Mutating a minibinder against a chicken LCCL domain

The target was the LCCL domain of chicken cysteine-rich secretory protein LCCL domain-containing 1.

Target sequence: TVQAITCETTVEQLCPFQKPASHCPRVYCPHNCMQANPHYARVIGTRIYSDISSICRAAVHAGVVRNEGGYVDVMPVDKRKVYIASFLNGIFSESLQNPPGKQ

The starting minibinder, 76 residues long: MDIMFYKRDSEGKKFGDVEVESNDSEEEMEYKVKVAKKFKKHGIDARIIARRSYKDIIEKLAKENGLDVELILVED

The predicted pose of the binder on its target:
């Protein structure tokens, strides 16, 4: 089953599960997510992205879908402490360092 | 949980390429080995892409984590 999402939908919203058998459904990304407002559709990281990132803008940044949209396959992975910013496929991503007081 | 994307080949087979960067620490390399292990646990064919100079370190980390993974070596 494929779930259509928006340019603003985050991993946290789509895949809230932490269970060993958890999975994220396959999603369909709309066109023009590269043009979505980066304030509301953040991309944090490179190739591995923070769970507050927009799935679809991150997918364009990663090169797994074109700006025209399409099917995207998502794998939940363990959180990182450091996320590296980059400019890929027309999208600037953000870096993130160890937050104050928590790991 | 964070995310990584995987792909499907022309026959629909799921695969994920985990790229080790030239400036990754050994800790980051081990994190990526664990990502590849998670791909395989979920039925996704996993490959680790790395510089030839990292071959021995990655193979050691994979063995320590009980992972049998295809390693694609690229020129340094």
């Amino acid at each position: 089953t494929v779930q259509a999402i928006t340019c603003e939908t985050t991993v946290e919203q789509l895949c809230p599960f932490q269970k060993p058998a958890s999975h994220c459904p396959r999603v369909y990304c709309p066109h023009n997510c590269m043009q979505a407002n980066p304030h509301y559709a953040r991309v944090i990281g490179t190739r591995i992205y923070s769970d507050i990132s927009s799935i679809c803008r991150a997918a364009v940044h990663a090169g797994v879908v074109r700006n025209e949209g399409g099917y995207v396959d998502v794998m939940p992975v363990d959180k990182r402490k450091v996320y590296i910013a980059s400019f890929l496929n027309g999208i600037f991503s953000e870096s993130l360092q160890n937050p104050p007081g928590k790991q | 949980m964070d995310i990584m994307f995987y792909k499907r080949d022309s026959e629909g087979k799921k695969f994920g390429d985990v790229e080790v960067e030239s400036n990754d620490s050994e800790e980051e390399m081990e994190y990526k080995v664990k990502v590849a292990k998670k791909f395989k646990k979920h039925g996704i064919d996993a490959r680790i892409i790395a510089r030839r100079s990292y071959k021995d370190i990655i193979e050691k980390l994979a063995k320590e984590n009980g992972l049998d993974v295809e390693l694609i070596l690229v020129e340094d």

The site on the target centered on a strand running from V72 to V77, with helix residues such as A58, A59 and A62 nearby and loops including R47 to D51 and D78 to K81. Every structure and binding outcome here is a computed guess, presumably a reasonable one, and none was measured.

Each design was made from the running best, initially the starting sequence. Mutations always refer to the binder, and target residues are marked as such.

1. F5K+E21L replaced a phenylalanine nestled among target Y49, A58, A59, A62, V64, V72 and V74, and a loop glutamate paired with target R47. The variant seemed, in the prediction, to bind far less strongly than the running best. It could not be placed reliably on the target, probably because lysine brought a charge into a hydrophobic pocket, though E21L may have contributed.

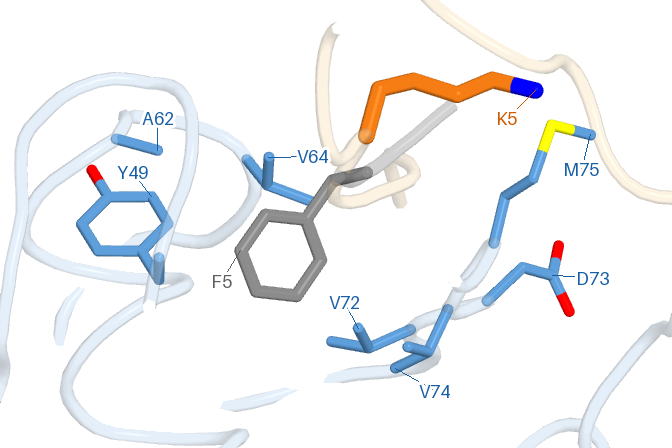
F5K near target Y49, V64 and V74, with the old side chain gray, the new one orange and target residues blue. Throughout, dashed lines are the polar contacts of just the one model drawn; the description keeps to bonds found in a majority of the models.

2. F5M+E19D changed the same pocket residue on the binder's first strand, plus a third-strand glutamate that formed a salt bridge with target R47. I'd call this pair a predicted loser for binding. D19 kept the bridge, while M5 stayed in the pocket without reaching target Y49 or A62. A flexible methionine may have filled the space less well than a ring.

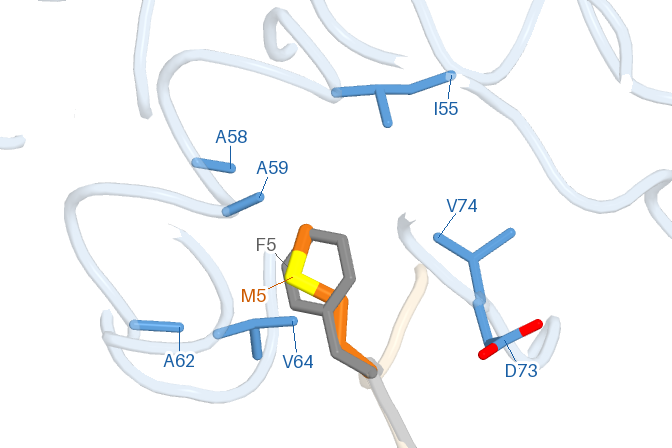
F5M among target A58, A59, A62 and V64.

3. D2F+F5H altered the pocket residue and D2, a first-strand aspartate hydrogen-bonded to target Y83 and the backbone of target D51 and R80. Relative to the running best, the pair greatly weakened the modelled association. F2 lacked those bonds, and H5 bonded to the backbone of target I55 but missed target A62 and V72. Lost bonds and a more polar pocket ring were both plausible costs.

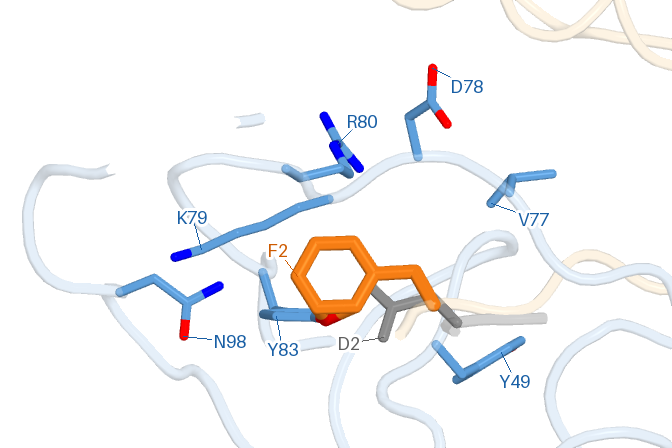
D2F beside target K79, R80 and Y83.

4. I3V+M4R+E21Y changed two first-strand residues, I3 against target V11 and V74 and M4 against target I48, along with E21, a partner of target R47. The forecast was that this variant would lose much of its affinity. V3 no longer reached target V74, R4 lay against target I48 and V77, and both salt bridges to target R47 vanished. Looser packing and lost charge pairing may have added up.

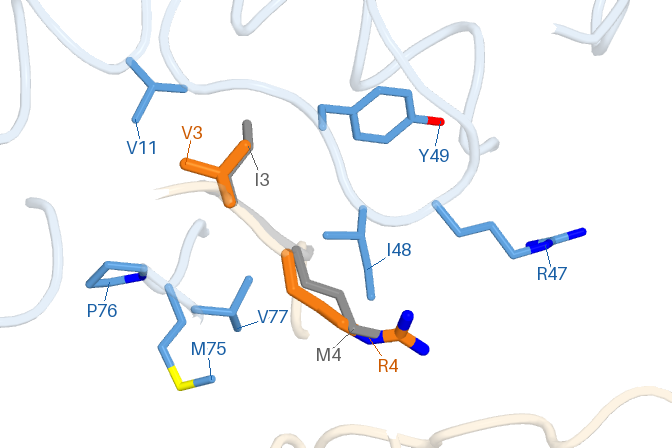
I3V+M4R with target V11, I48 and V77.

5. D2E+M4Y lengthened the aspartate bonded to target D51, R80 and Y83, and replaced the methionine on target I48. Predicted binding appeared far weaker than for the running best. E2 gained a bond to the backbone of target S50 but lost the one to target R80, while Y4 touched target I48 and V77. The longer acid may have fitted poorly, or the tyrosine may have been too bulky.

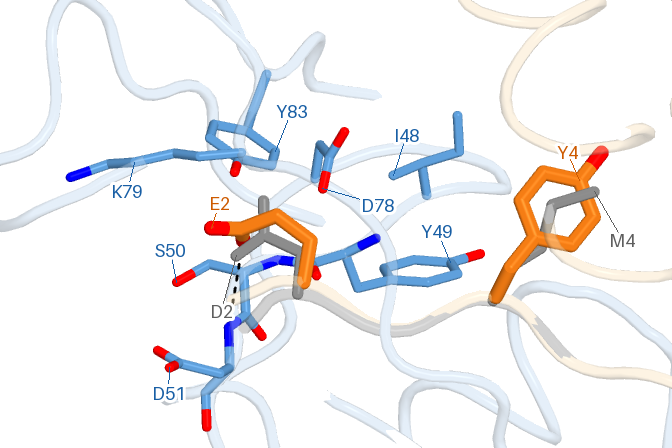
D2E+M4Y near target I48, S50, D51 and Y83.

6. F5N+E19R swapped out the pocket phenylalanine and a glutamate paired with target R47. I'd rate it a heavy loser for computed binding. No dependable arrangement of the complex emerged. Asparagine was probably too small and polar for the pocket, and R19 may have repelled target R47.

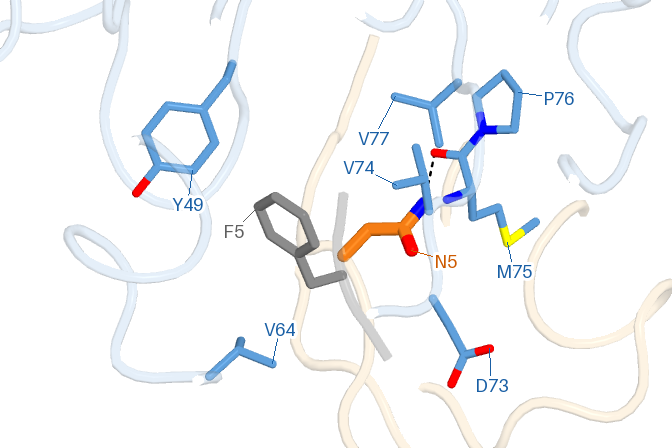
F5N with target Y49, V64 and V74.

7. M1S+R8Y+H42M changed the N-terminal methionine on target P76, V77 and D78, a second-strand arginine bridged to target D73, and a first-helix histidine on target M75. Compared with the running best, the trio weakened the predicted association. S1 lost the packing on target V77 and D78, and Y8 only grazed target D73. Those losses apparently outweighed any benefit from M42 reaching target A21 and S22.

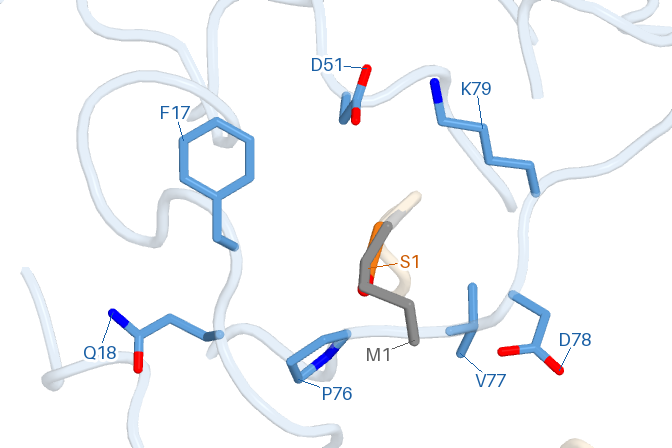
M1S beside target D51, P76 and V77.

8. D2V+F5E replaced the aspartate bonded into the target's loops and the ring in its hydrophobic pocket. The variant was expected to suffer a large drop in affinity. Its position on the target was too uncertain to read contacts from. Burying glutamate is generally costly, and valine cannot make side-chain hydrogen bonds, so either could have been responsible.

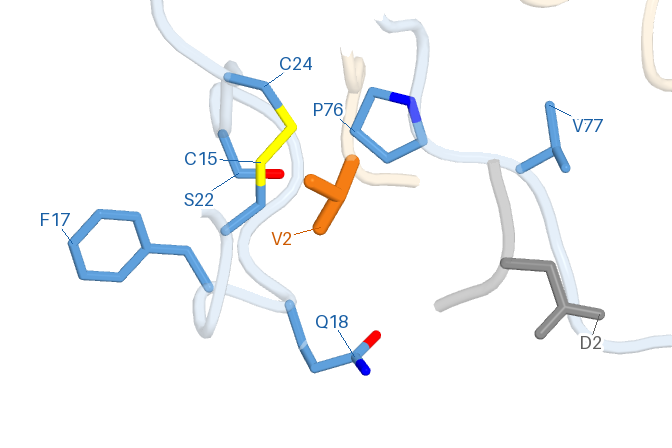
D2V, laid onto the earlier design's pose, with target F17, P76 and V77.

9. R8I+Y31W changed the arginine paired with target D73 and a first-helix tyrosine that touched target I48 and R80 and bonded to the backbone of target D78. The modelled variant seemed to bind much less strongly than the running best. I8 still touched target D73, and W31 lay against target I48, V77 and R80. The salt bridge and hydrogen bond were gone, however, and packing apparently did not compensate.

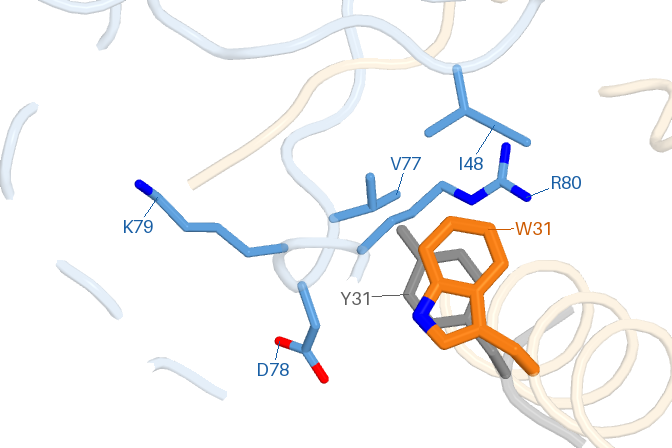
Y31W among target I48, V77, D78 and R80.

10. E19H+H42N replaced a glutamate bridged to target R47 and the histidine on target M75. I'd call it a predicted winner, and it became the running best. H19 rested against target R47 without a salt bridge, and N42 stayed on target M75. Elsewhere, binder M4 gained contact with target V77, while binder I3 and Y31 lost some packing. These contacts offered no clear explanation for the gain.

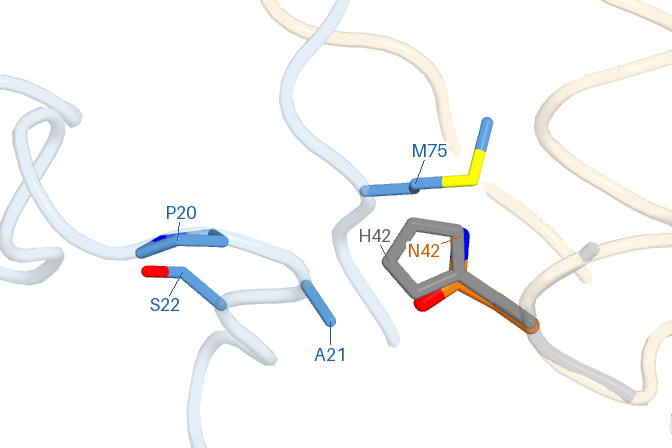
H42N near target A21, S22 and M75.

11. R8E+H19S reversed the charge facing target D73 and shrank the new histidine on target R47. Against the running best, this sharply weakened the computed association. E8 had no lasting contact, and S19 only brushed target R47. Repulsion between E8 and target D73 was a likely factor, alongside the lost histidine packing.

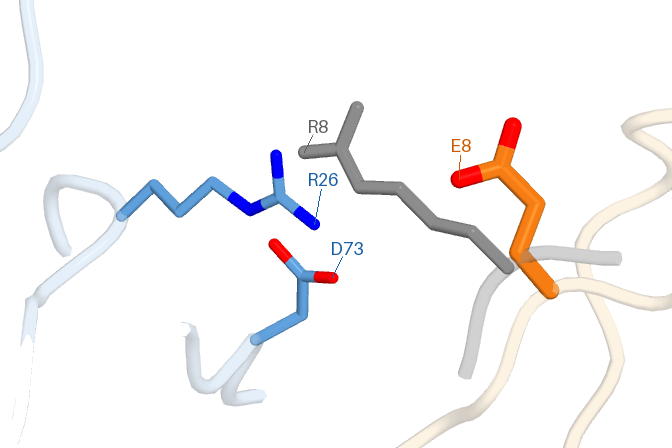
R8E with target R26 and D73.

12. I3R+Y31H changed the isoleucine then touching target V11 and I55, and the tyrosine on target D78 and R80. The prediction was that the variant would lose affinity steeply. It found no trustworthy placement on the target. A charged arginine probably suited the greasy surroundings of position 3 badly, though the shorter H31 might also have mattered.

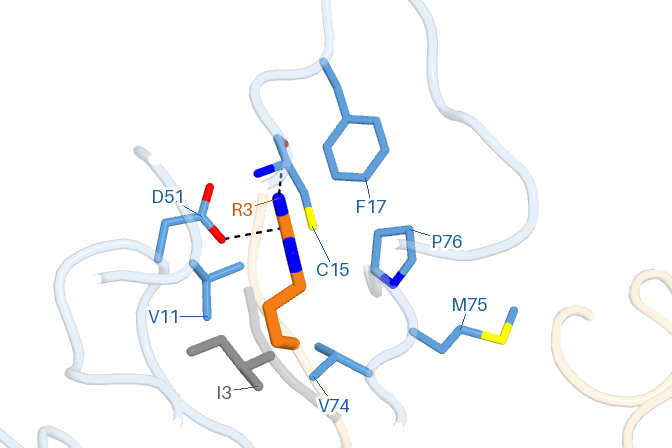
I3R near target V11, D51 and V74.

13. M1E+K14S+K32R altered the methionine on target P76 and V77, a third-strand lysine with no steady partner, and a first-helix lysine near target R80. Modelled binding looked far weaker than for the running best. E1 sat close to target D78, R32 remained near target R80, and binder E27 lost a salt bridge to target K81. Adding one like-charge pairing while keeping another may have been the problem.

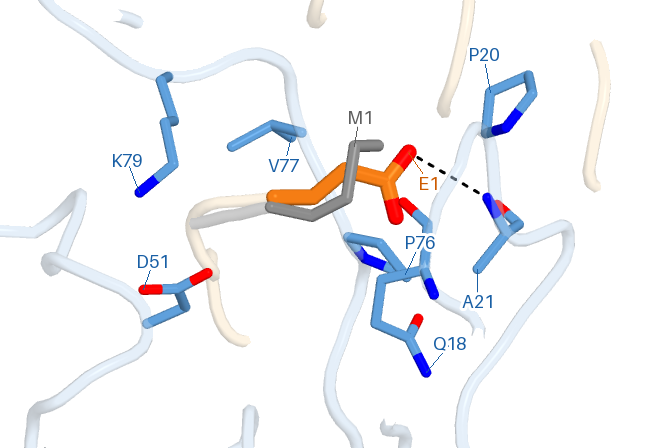
M1E beside target D51, P76 and V77.

14. I3M+R8Y replaced the isoleucine on target V11 and I55 and the arginine bridged to target D73. I'd call it neutral for predicted binding, and it was not kept. M3 additionally reached target Y49, S53 and V74, while Y8 hydrogen-bonded to target D73. Either the salt bridge was replaceable or the methionine's wider packing offset its loss.

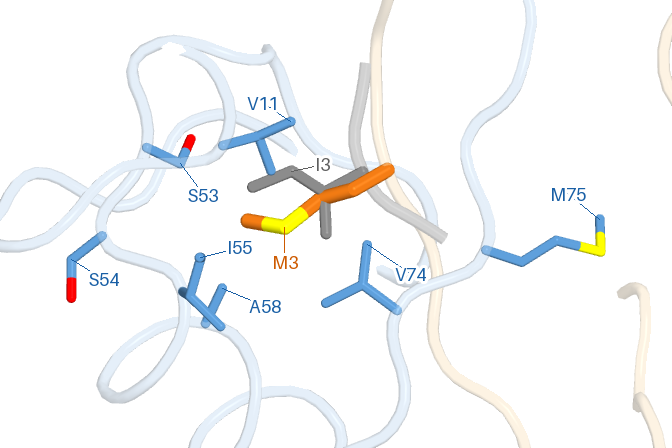
I3M among target V11, S53, I55 and V74.

15. D2L+I3Y changed the aspartate bonded to target D51, R80 and Y83 and its neighbor on target V11 and I55. Relative to the running best, the pair weakened the predicted association. L2 traded those bonds for packing alone, and Y3 touched target V11, D51 and V74. As in earlier designs, losing the aspartate's bonding pattern was a plausible cause.

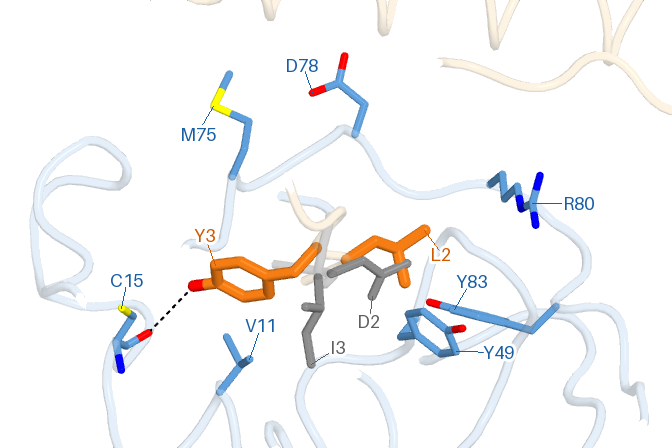
D2L+I3Y with target V11, Y49, R80 and Y83.

16. K7R+E28D exchanged a second-strand lysine on target V64 and a first-helix glutamate bridged to target R80. The variant was expected to gain affinity, and both mutations were carried forward. R7 and D28 kept the same partners, and binder D2 picked up target D78. The same charges may have fitted better in new shapes, but the contacts did not settle it.

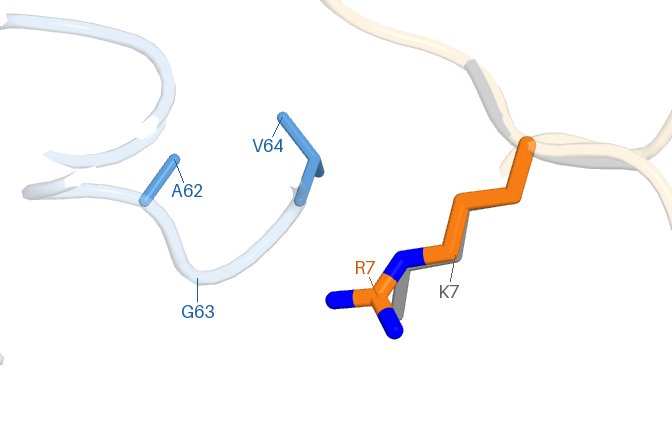
K7R beside target A62, G63 and V64.

17. F15Y+G16V+K32F changed two third-strand residues without lasting target contacts and the lysine near target R80. The computed variant seemed to bind more strongly than the running best, and took its place. F32 lay against target R47, I48 and R80, while Y15 and V16 stayed off the interface. Replacing a repulsive charge with a ring that can pack on arginines probably helped, though the other two mutations could have acted through the binder's fold.

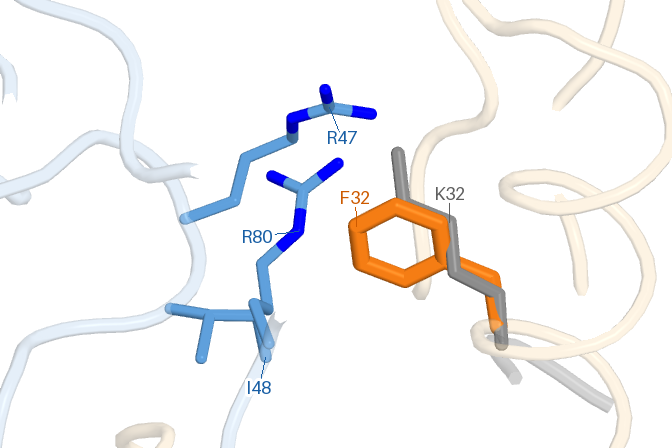
K32F with target R47, I48 and R80.

18. M4H+K34R+I49V replaced the methionine on target I48 and two residues, in the first helix and fourth strand, with no steady contacts. I'd judge it neutral for modelled binding, so the running best stood. H4 kept the packing and a backbone hydrogen bond with target M75, and the others stayed out of contact. Position 4 apparently did not require methionine.

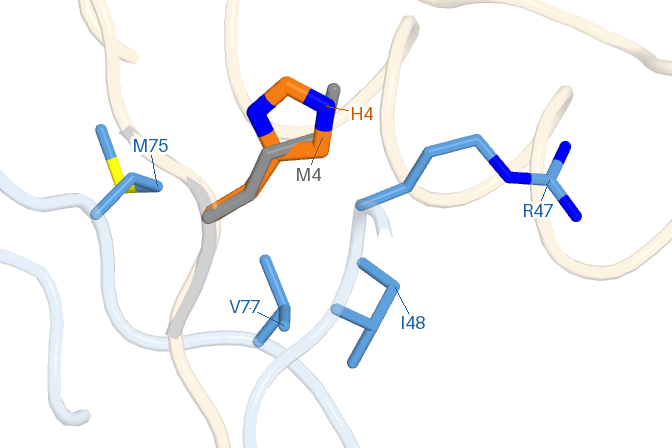
M4H near target I48, M75 and V77.

19. V20I+D28E+Y54F changed a loop valine grazing target R47, the aspartate bridged to target R80, and a second-helix tyrosine off the interface. Compared with the running best, the predicted association hardly changed, and the mutations were not kept. I20 and F54 behaved like their predecessors, while E28 only skimmed target R80 and V82. That salt bridge may have mattered little in this background.

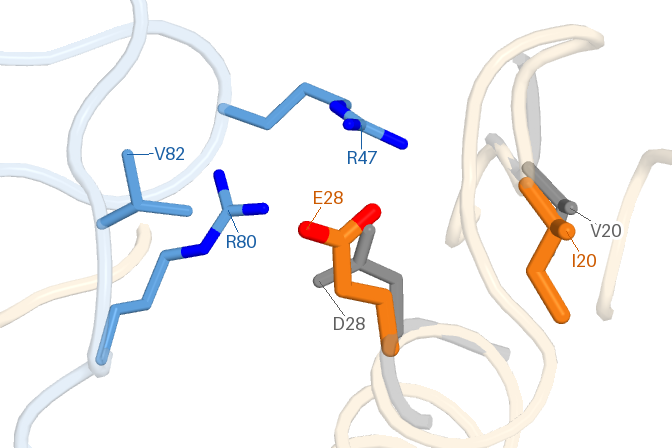
V20I+D28E with target R47, R80 and V82.

The overall best was design 17, carrying K7R+F15Y+G16V+E19H+E28D+K32F+H42N. It was predicted to bind far better than the starting design, with a confidently modelled interface.

Final sequence: MDIMFYRRDSEGKKYVDVHVESNDSEEDMEYFVKVAKKFKKNGIDARIIARRSYKDIIEKLAKENGLDVELILVED

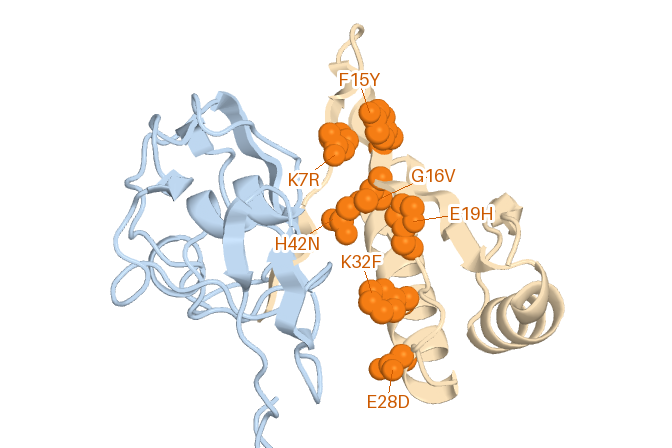
The final complex, with the target pale blue, the binder pale orange and side chains that differ from the start as orange spheres.

The predictions favored a binder whose N-terminal stretch paired backbone to backbone with target Y49, D73, M75 and V77. Along it, they preferred phenylalanine at position 5 for the hydrophobic pocket, aspartate at 2 for hydrogen bonds to the target's loops, and isoleucine or methionine at 3, while position 4 tolerated histidine as well as methionine. Around that core, the favored set included binder M1 on target P76, binder R7 on target V64, binder R8 paired with target D73, binder H19 by target R47 and binder N42 on target M75. The binder's aromatic Y31 and F32 covered target I48 and R80.

The predictions disfavored designs with polar or charged residues at position 5, arginine at 3, any tested replacement of binder D2 or Y31, or an acid facing target D73 or D78. Because every mutation came with at least one other, each of these preferences remains an inference.